# A nanobody against a DUF4258 domain-containing protein

K83 stood out on the surface of the target, a DUF4258 domain-containing protein from Algoriphagus. In the starting complex, this helical lysine offered the nanobody both a charge and backbone hydrogen bonds. Nearby strands displayed I42, F62 and Y76, with E36, R60 and H8 adding polar groups. All structures and outcomes here were computed, with a predicted interface score standing in for an assay.

Target: MDFDFSIHSLEQMTSRGITNSQVIEVLKNPDQVIKESEVSDIEVYQSIFKNIQGGNYMIRVFVNRTKNPKLVVTVYKTTKVFKYWQNEGNL

Starting nanobody: QVQLQESGGGSVQAGGSLRLSCVASGSIFSINSMDWYRQAPGKQRELVAGIGNGGGTVYGDFVKGRFTISRDNAKNTVYLQMDSLKPEDTAVYYCAAEVLLGSGDFRDYWGHGTQVTVSS

Computed backbone of the complex, before any changes:
Amino acid sequence: MDFDFSIHSLEQMTSRGITNSQVIEVLKNPDQVIKESEVSDIEVYQSIFKNIQGGNYMIRVFVNRTKNPKLVVTVYKTTKVFKYWQNEGNL
Amino acid sequence: QVQLQESGGGSVQAGGSLRLSCVASGSIFSINSMDWYRQAPGKQRELVAGIGNGGGTVYGDFVKGRFTISRDNAKNTVYLQMDSLKPEDTAVYYCAAEVLLGSGDFRDYWGHGTQVTVSS
């Protein structure tokens, strides 16, 4: 599956300390893919990682699914895993 | 150009309930989170509850199960059900959202606030 990256997303990866290999891993093997609604242009591919201290953080990759290839529009890194994790698996 | 509009505030006696709503409108790619904050006169603004776009929730410690946040993503709306209200819950309640814009930037937006008054 091929993805394009916006210039903004590449800048965000650098500024937030998110590596290319991490983003590729999230896109290939996401822990979850979030859709806000059936009509939303954005899907969020996201996975949990461990930091050096053993704490959890999440990398979230925002993808515009209406483009071909799909376009990574930005990346997001957070320790607030509970806030962004999709509970109940499905909806 | 995003606007947040709160509704549902008002006056209620202690032990009563209120339901707040907040609708986000404008040029929105995604609403990453929607949150409720409150501020009483002379106090710092504090987080009441937050909900992410996957439905995960966080609550301020003082809530102690009395309030429930929920979100209807199709309507870009967040709700705060407030039960067992106490006089100390009297405050202006603000809706806040972290919004992904078409530019790829995240930006924080705030509503104007809605007054909640709880009398004994």

Numbering runs sequentially along each chain, without an antibody scheme. Every swap was in the nanobody, and each mutant was made from and compared with the template, the best design so far.

## 1. G56S

G56S, in CDR2, ranked far lower. The glycine had shared a backbone hydrogen bond with target K83, whereas the mutant could not be placed reliably. A side chain may have crowded the loop or disfavored its conformation.

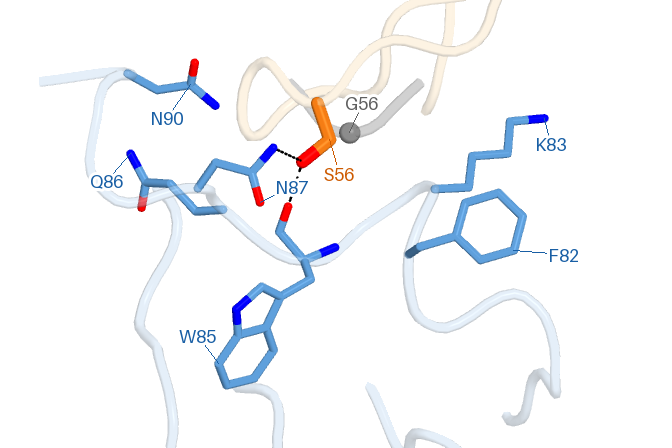
G56S near target F82, K83 and W85, with the old side chain gray, the new one orange and target residues blue. Only one of the repeated predictions is pictured each time, with dashes for its possible hydrogen bonds; only those that persist from model to model count as bonds in the text.

## 2. S30F

S30F, in CDR1, was predicted to strengthen binding and became the template. Serine had hydrogen-bonded to target E36 and touched I42; phenylalanine lay against I42, V44 and F62. Binder N32 also gained contact with F62. Covering this hydrophobic patch apparently outweighed the losses, which included hydrogen bonds from binder I31 and N73 to E36 and the packing of binder E98 against target Y76.

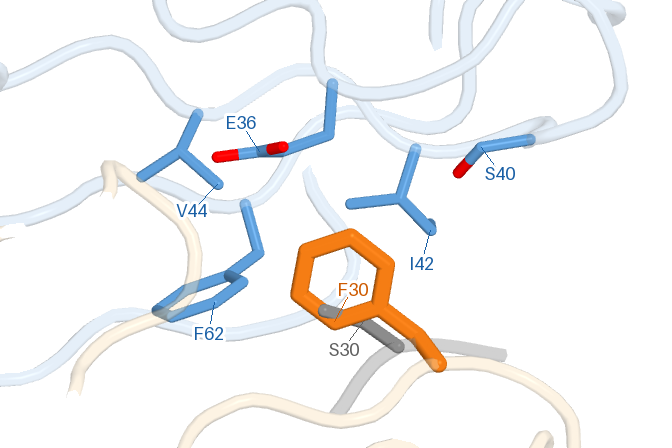
S30F beside target E36, I42, V44 and F62.

## 3. V58I and D105T

Together, V58I in CDR2 and D105T in CDR3 were superior by the score, and both were carried forward. Isoleucine, like valine, leaned against target K83, while threonine gave up the aspartate's hydrogen bond to target H8 and merely grazed it. The larger isoleucine might have covered the lysine's aliphatic stem better, but neither swap was tested alone.

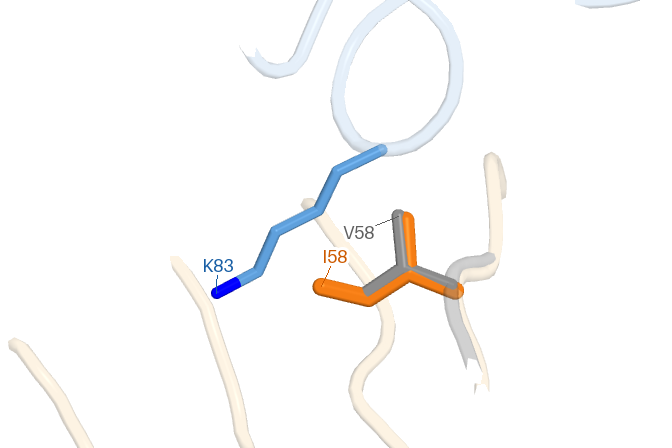
V58I next to target K83.

## 4. G52K

G52K, in CDR2, was predicted to weaken binding greatly. Glycine had made a main-chain hydrogen bond with target K83, and with lysine no dependable pose emerged. So close an approach probably left little room for a long side chain, especially a positive one beside another lysine.

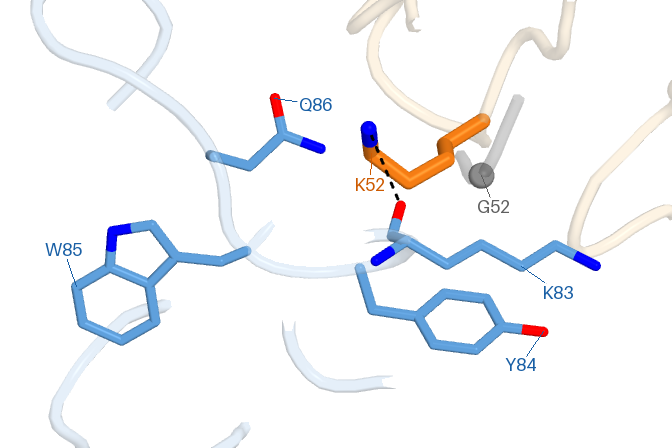
G52K near target K83, Y84, W85 and Q86.

## 5. N32V and E98V

Combining N32V in CDR1 with E98V in CDR3 gave a far inferior score and an uncertain pose. Binder N32 had hydrogen-bonded to target R60 and Y76 while touching F62; binder E98 had only skimmed Y76 and Y84. Valine cannot replace the amide's bonds, making position 32 a plausible suspect, although either swap could have contributed.

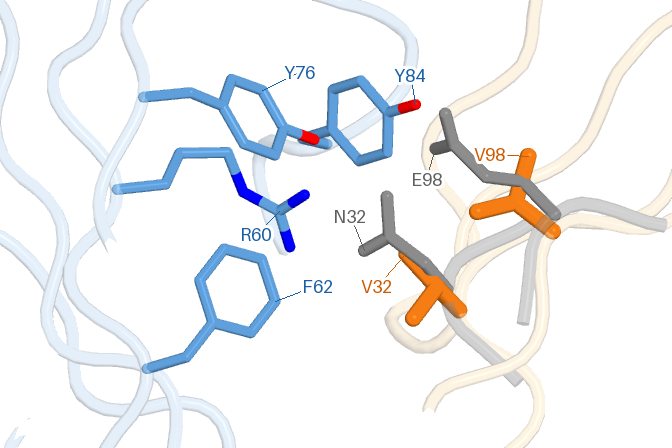
N32V and E98V, laid onto the template's pose, near target R60, F62, Y76 and Y84.

## 6. N53Q and S103G

The mutant with N53Q in CDR2 and S103G in CDR3 ranked lower. Glutamine still touched target E36 but lost the asparagine's hydrogen bonds to E36 and R60, and binder N73 lost the bond it made to E36 in this template. Position 103 stayed peripheral, near target H8. The extra methylene may have pushed the amide out of register, though the glycine's effect was not separated.

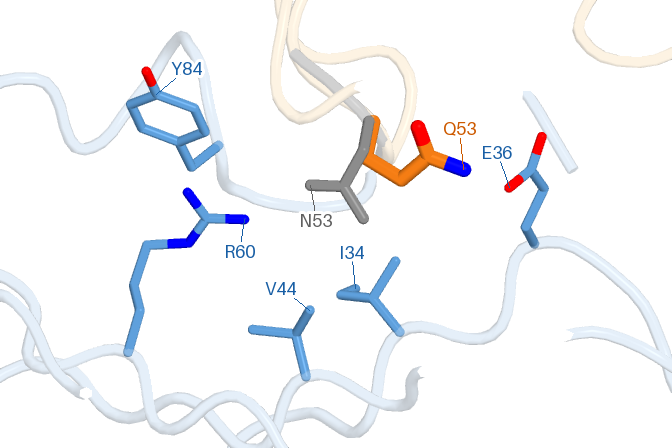
N53Q among target E36, V44, R60 and Y84.

## 7. G56M

G56M scored far below the template. By now the glycine only brushed target F82, K83 and W85, yet methionine left the complex without a credible arrangement. As with serine, the likely problem was space or loop geometry.

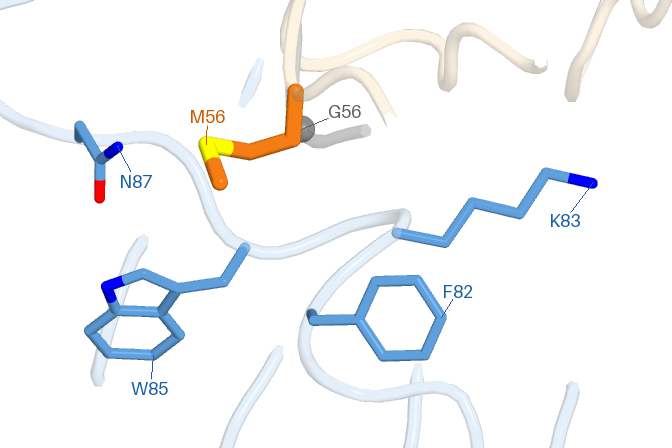
G56M beside target F82, K83 and W85.

## 8. E98P

E98P was predicted to weaken binding sharply, and its pose was unresolved. The glutamate's faint contacts with target Y76 and Y84 did not explain this. Proline removes a backbone NH and restricts the chain, so it may have distorted the base of CDR3.

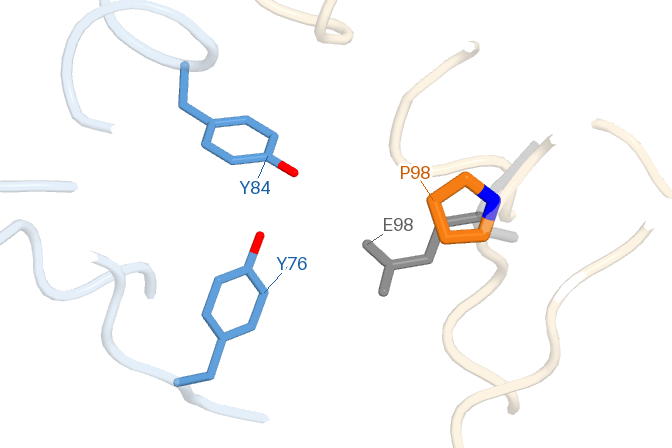
E98P, laid onto the template's pose, near target Y76 and Y84.

## 9. F106L

F106L, in CDR3, left the score essentially unchanged, and the template stayed. Phenylalanine had covered target F62, T74 and Y76; leucine retained F62 and Y76. Binder S33 gained contact with target Y84, while binder N53 lost its bond to E36 and binder L100 its contact with F62. An aliphatic group seemed an adequate substitute for the ring.

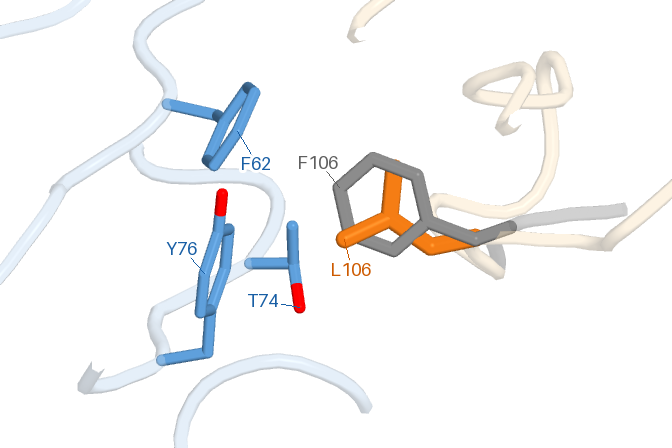
F106L against target F62, T74 and Y76.

## 10. D35N

D35N, in CDR1, ranked far lower. Aspartate had formed a salt bridge with target K83; asparagine instead hydrogen-bonded to target W85, in a different pose. Since the two side chains are nearly the same shape, the charge probably helped set the nanobody's orientation.

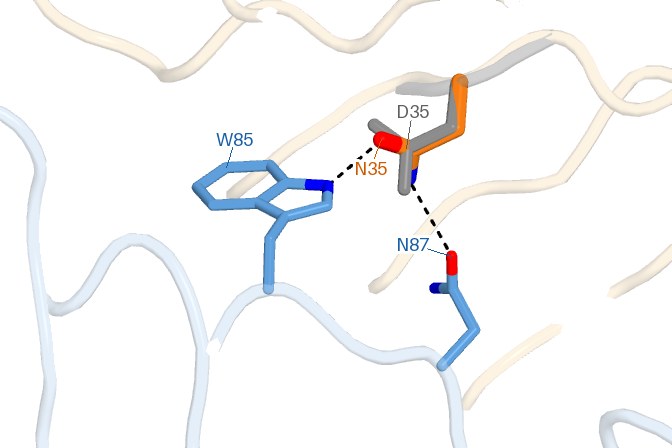
D35N near target W85 and N87, with the old binder laid onto the new pose.

## 11. G54S

G54S, in CDR2, ranked about level with the template and was not kept. Where glycine had made only glancing contact, serine nestled against target I34, Y84 and Q86 and hydrogen-bonded to the backbone of Y84 and W85. However, binder N53 and N73 lost their bonds to target E36, so gains and losses may have cancelled.

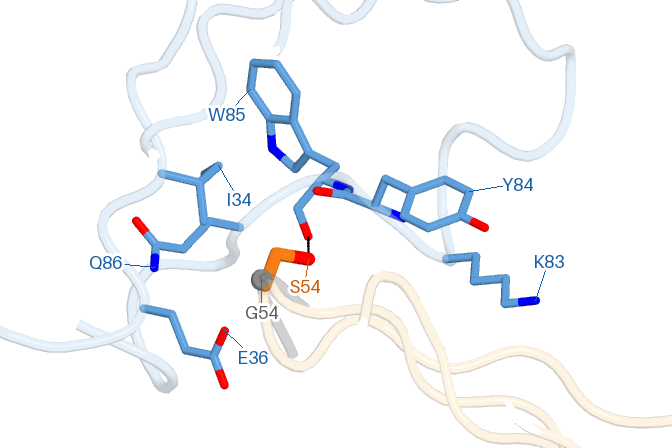
G54S among target I34, E36, Y84, W85 and Q86.

## 12. N32L

N32L was far inferior by the score and yielded no trustworthy pose. Leucine resembles asparagine in size but cannot hydrogen-bond to target R60 or Y76. This single swap supported the idea that position 32 needed polarity, despite its hydrophobic neighbor, target F62.

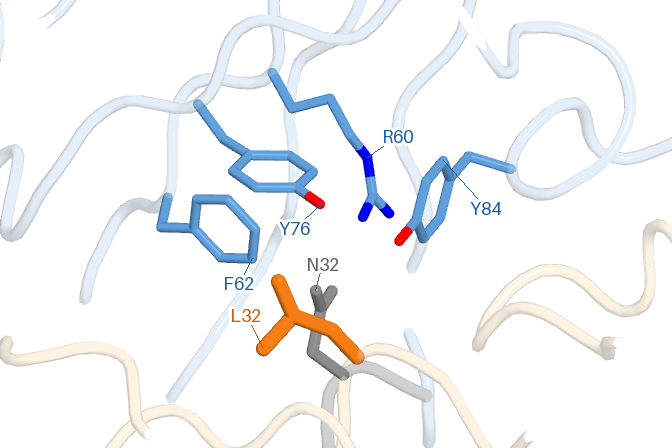
N32L near target R60, F62, Y76 and Y84.

## 13. G55S and G104D

G55S in CDR2, paired with G104D in CDR3, was predicted to weaken binding substantially. Serine remained marginal, near target N87 and N90. Aspartate kept the glycine's backbone bond to target H8 and added packing there. Elsewhere, binder N32 lost its bond to target Y76, and binder L100 lost contact with F62. Replacing either glycine could have shifted the loops.

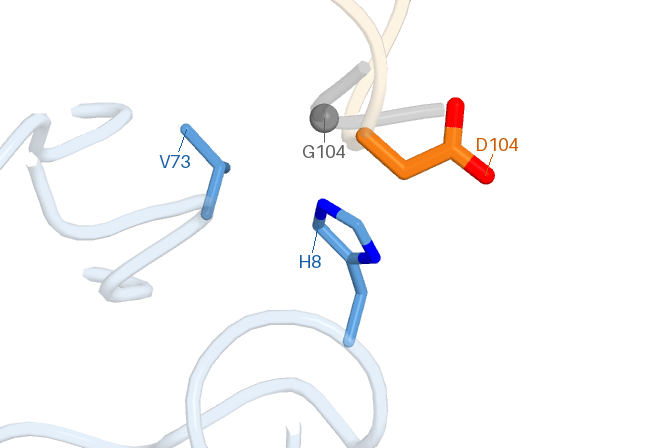
G104D beside target H8 and V73.

## 14. G56D

G56D ranked far lower, again without a reliable pose. The glycine had lain lightly against target K83, but an acid gained no evident advantage from that nearby charge. Serine, methionine and aspartate had all fared alike, suggesting a need for glycine itself.

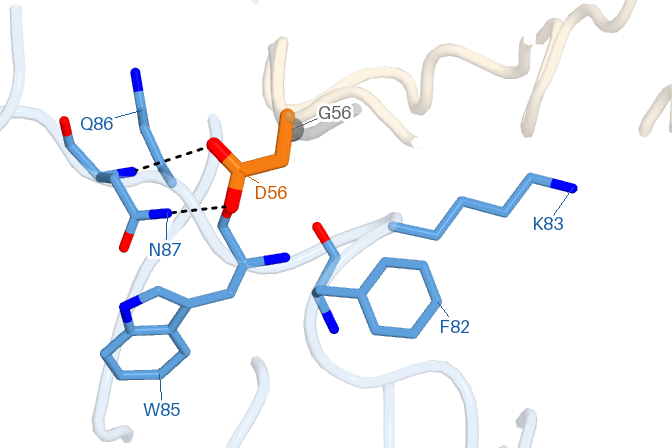
G56D near target F82, K83, W85 and Q86.

## 15. F29M

F29M, in CDR1, was markedly inferior by the score. The ring had rested on target I42, whereas methionine found no lasting contact. Binder E98 and G104 gained hydrogen bonds to target Y76 and T74, respectively, but binder N32 lost its hold on F62 and Y76, and binder N73 its bond to E36. The rigid ring may have helped seat all of CDR1.

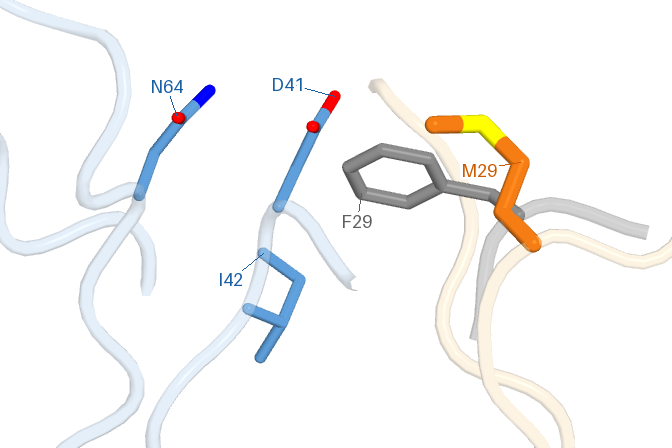
F29M near target D41, I42 and N64.

## 16. G54L and L100V

With G54L in CDR2 and L100V in CDR3, the design ranked far lower and could not be positioned convincingly. Binder G54 had sat close to target I34 and Y84, and binder L100 against I42 and F62. Leucine might have been too bulky where serine had fitted, or valine too short to reach the hydrophobic patch.

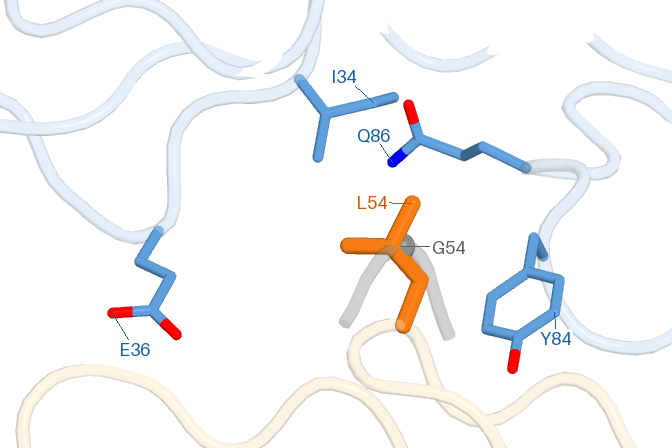
G54L among target I34, E36, Y84 and Q86.

## 17. G54E and G55D

The adjacent swaps G54E and G55D were predicted to weaken binding severely. Both glycines had touched the target only lightly. Glutamate made no stable contact, while aspartate met target N87 through packing and a backbone hydrogen bond. Binder N53 lost its bond to target R60. Added negative charge near target E36, or reduced loop flexibility, could have been responsible.

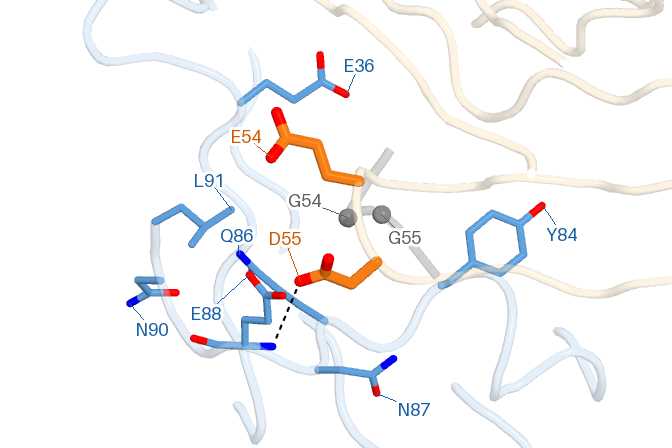
G54E and G55D near target E36, Y84, Q86 and N87.

## What the target favored

The best design was mutant 3, carrying S30F, V58I and D105T. It ranked far above the start, with a moderately confident predicted interface.

Final nanobody: QVQLQESGGGSVQAGGSLRLSCVASGSIFFINSMDWYRQAPGKQRELVAGIGNGGGTIYGDFVKGRFTISRDNAKNTVYLQMDSLKPEDTAVYYCAAEVLLGSGTFRDYWGHGTQVTVSS

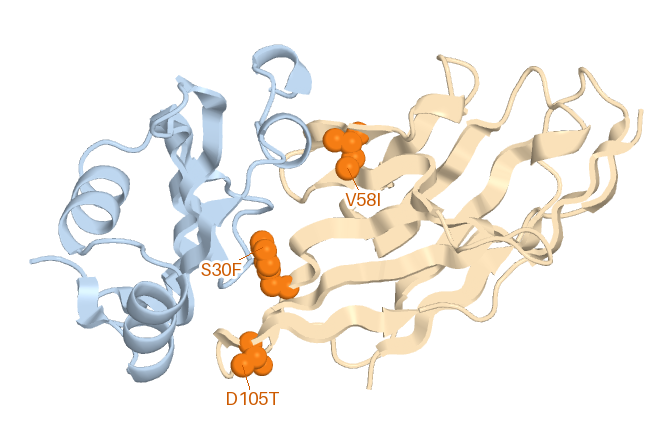
The final complex, with the target pale blue, the binder pale orange and side chains that differ from the start as orange spheres.

The predictions favored hydrophobic cover over target I42, V44 and F62, supplied by the binder's F29, F30 and L100. Binder position 106 extended that cover to target Y76 and accepted either phenylalanine or leucine.

Around target K83, they favored a negative charge at binder 35, an aliphatic side chain at 58 and close backbone pairing, through binder G52 to K83 and binder T57 to F82. Short amides at binder 32 and 53 suited target R60, Y76 and E36, with framework R71 and N73 also engaging E36. Target H8 was met by the backbone of binder G104.

The changes to avoid, by these predictions, were side chains at binder 52 or 56, a hydrophobe at 32, a neutral amide at 35, methionine at 29 and proline at 98. Serine was tolerated at 54, but larger groups there, and replacements of G55 or G104, appeared only in poorly ranked pairs and remained suspect.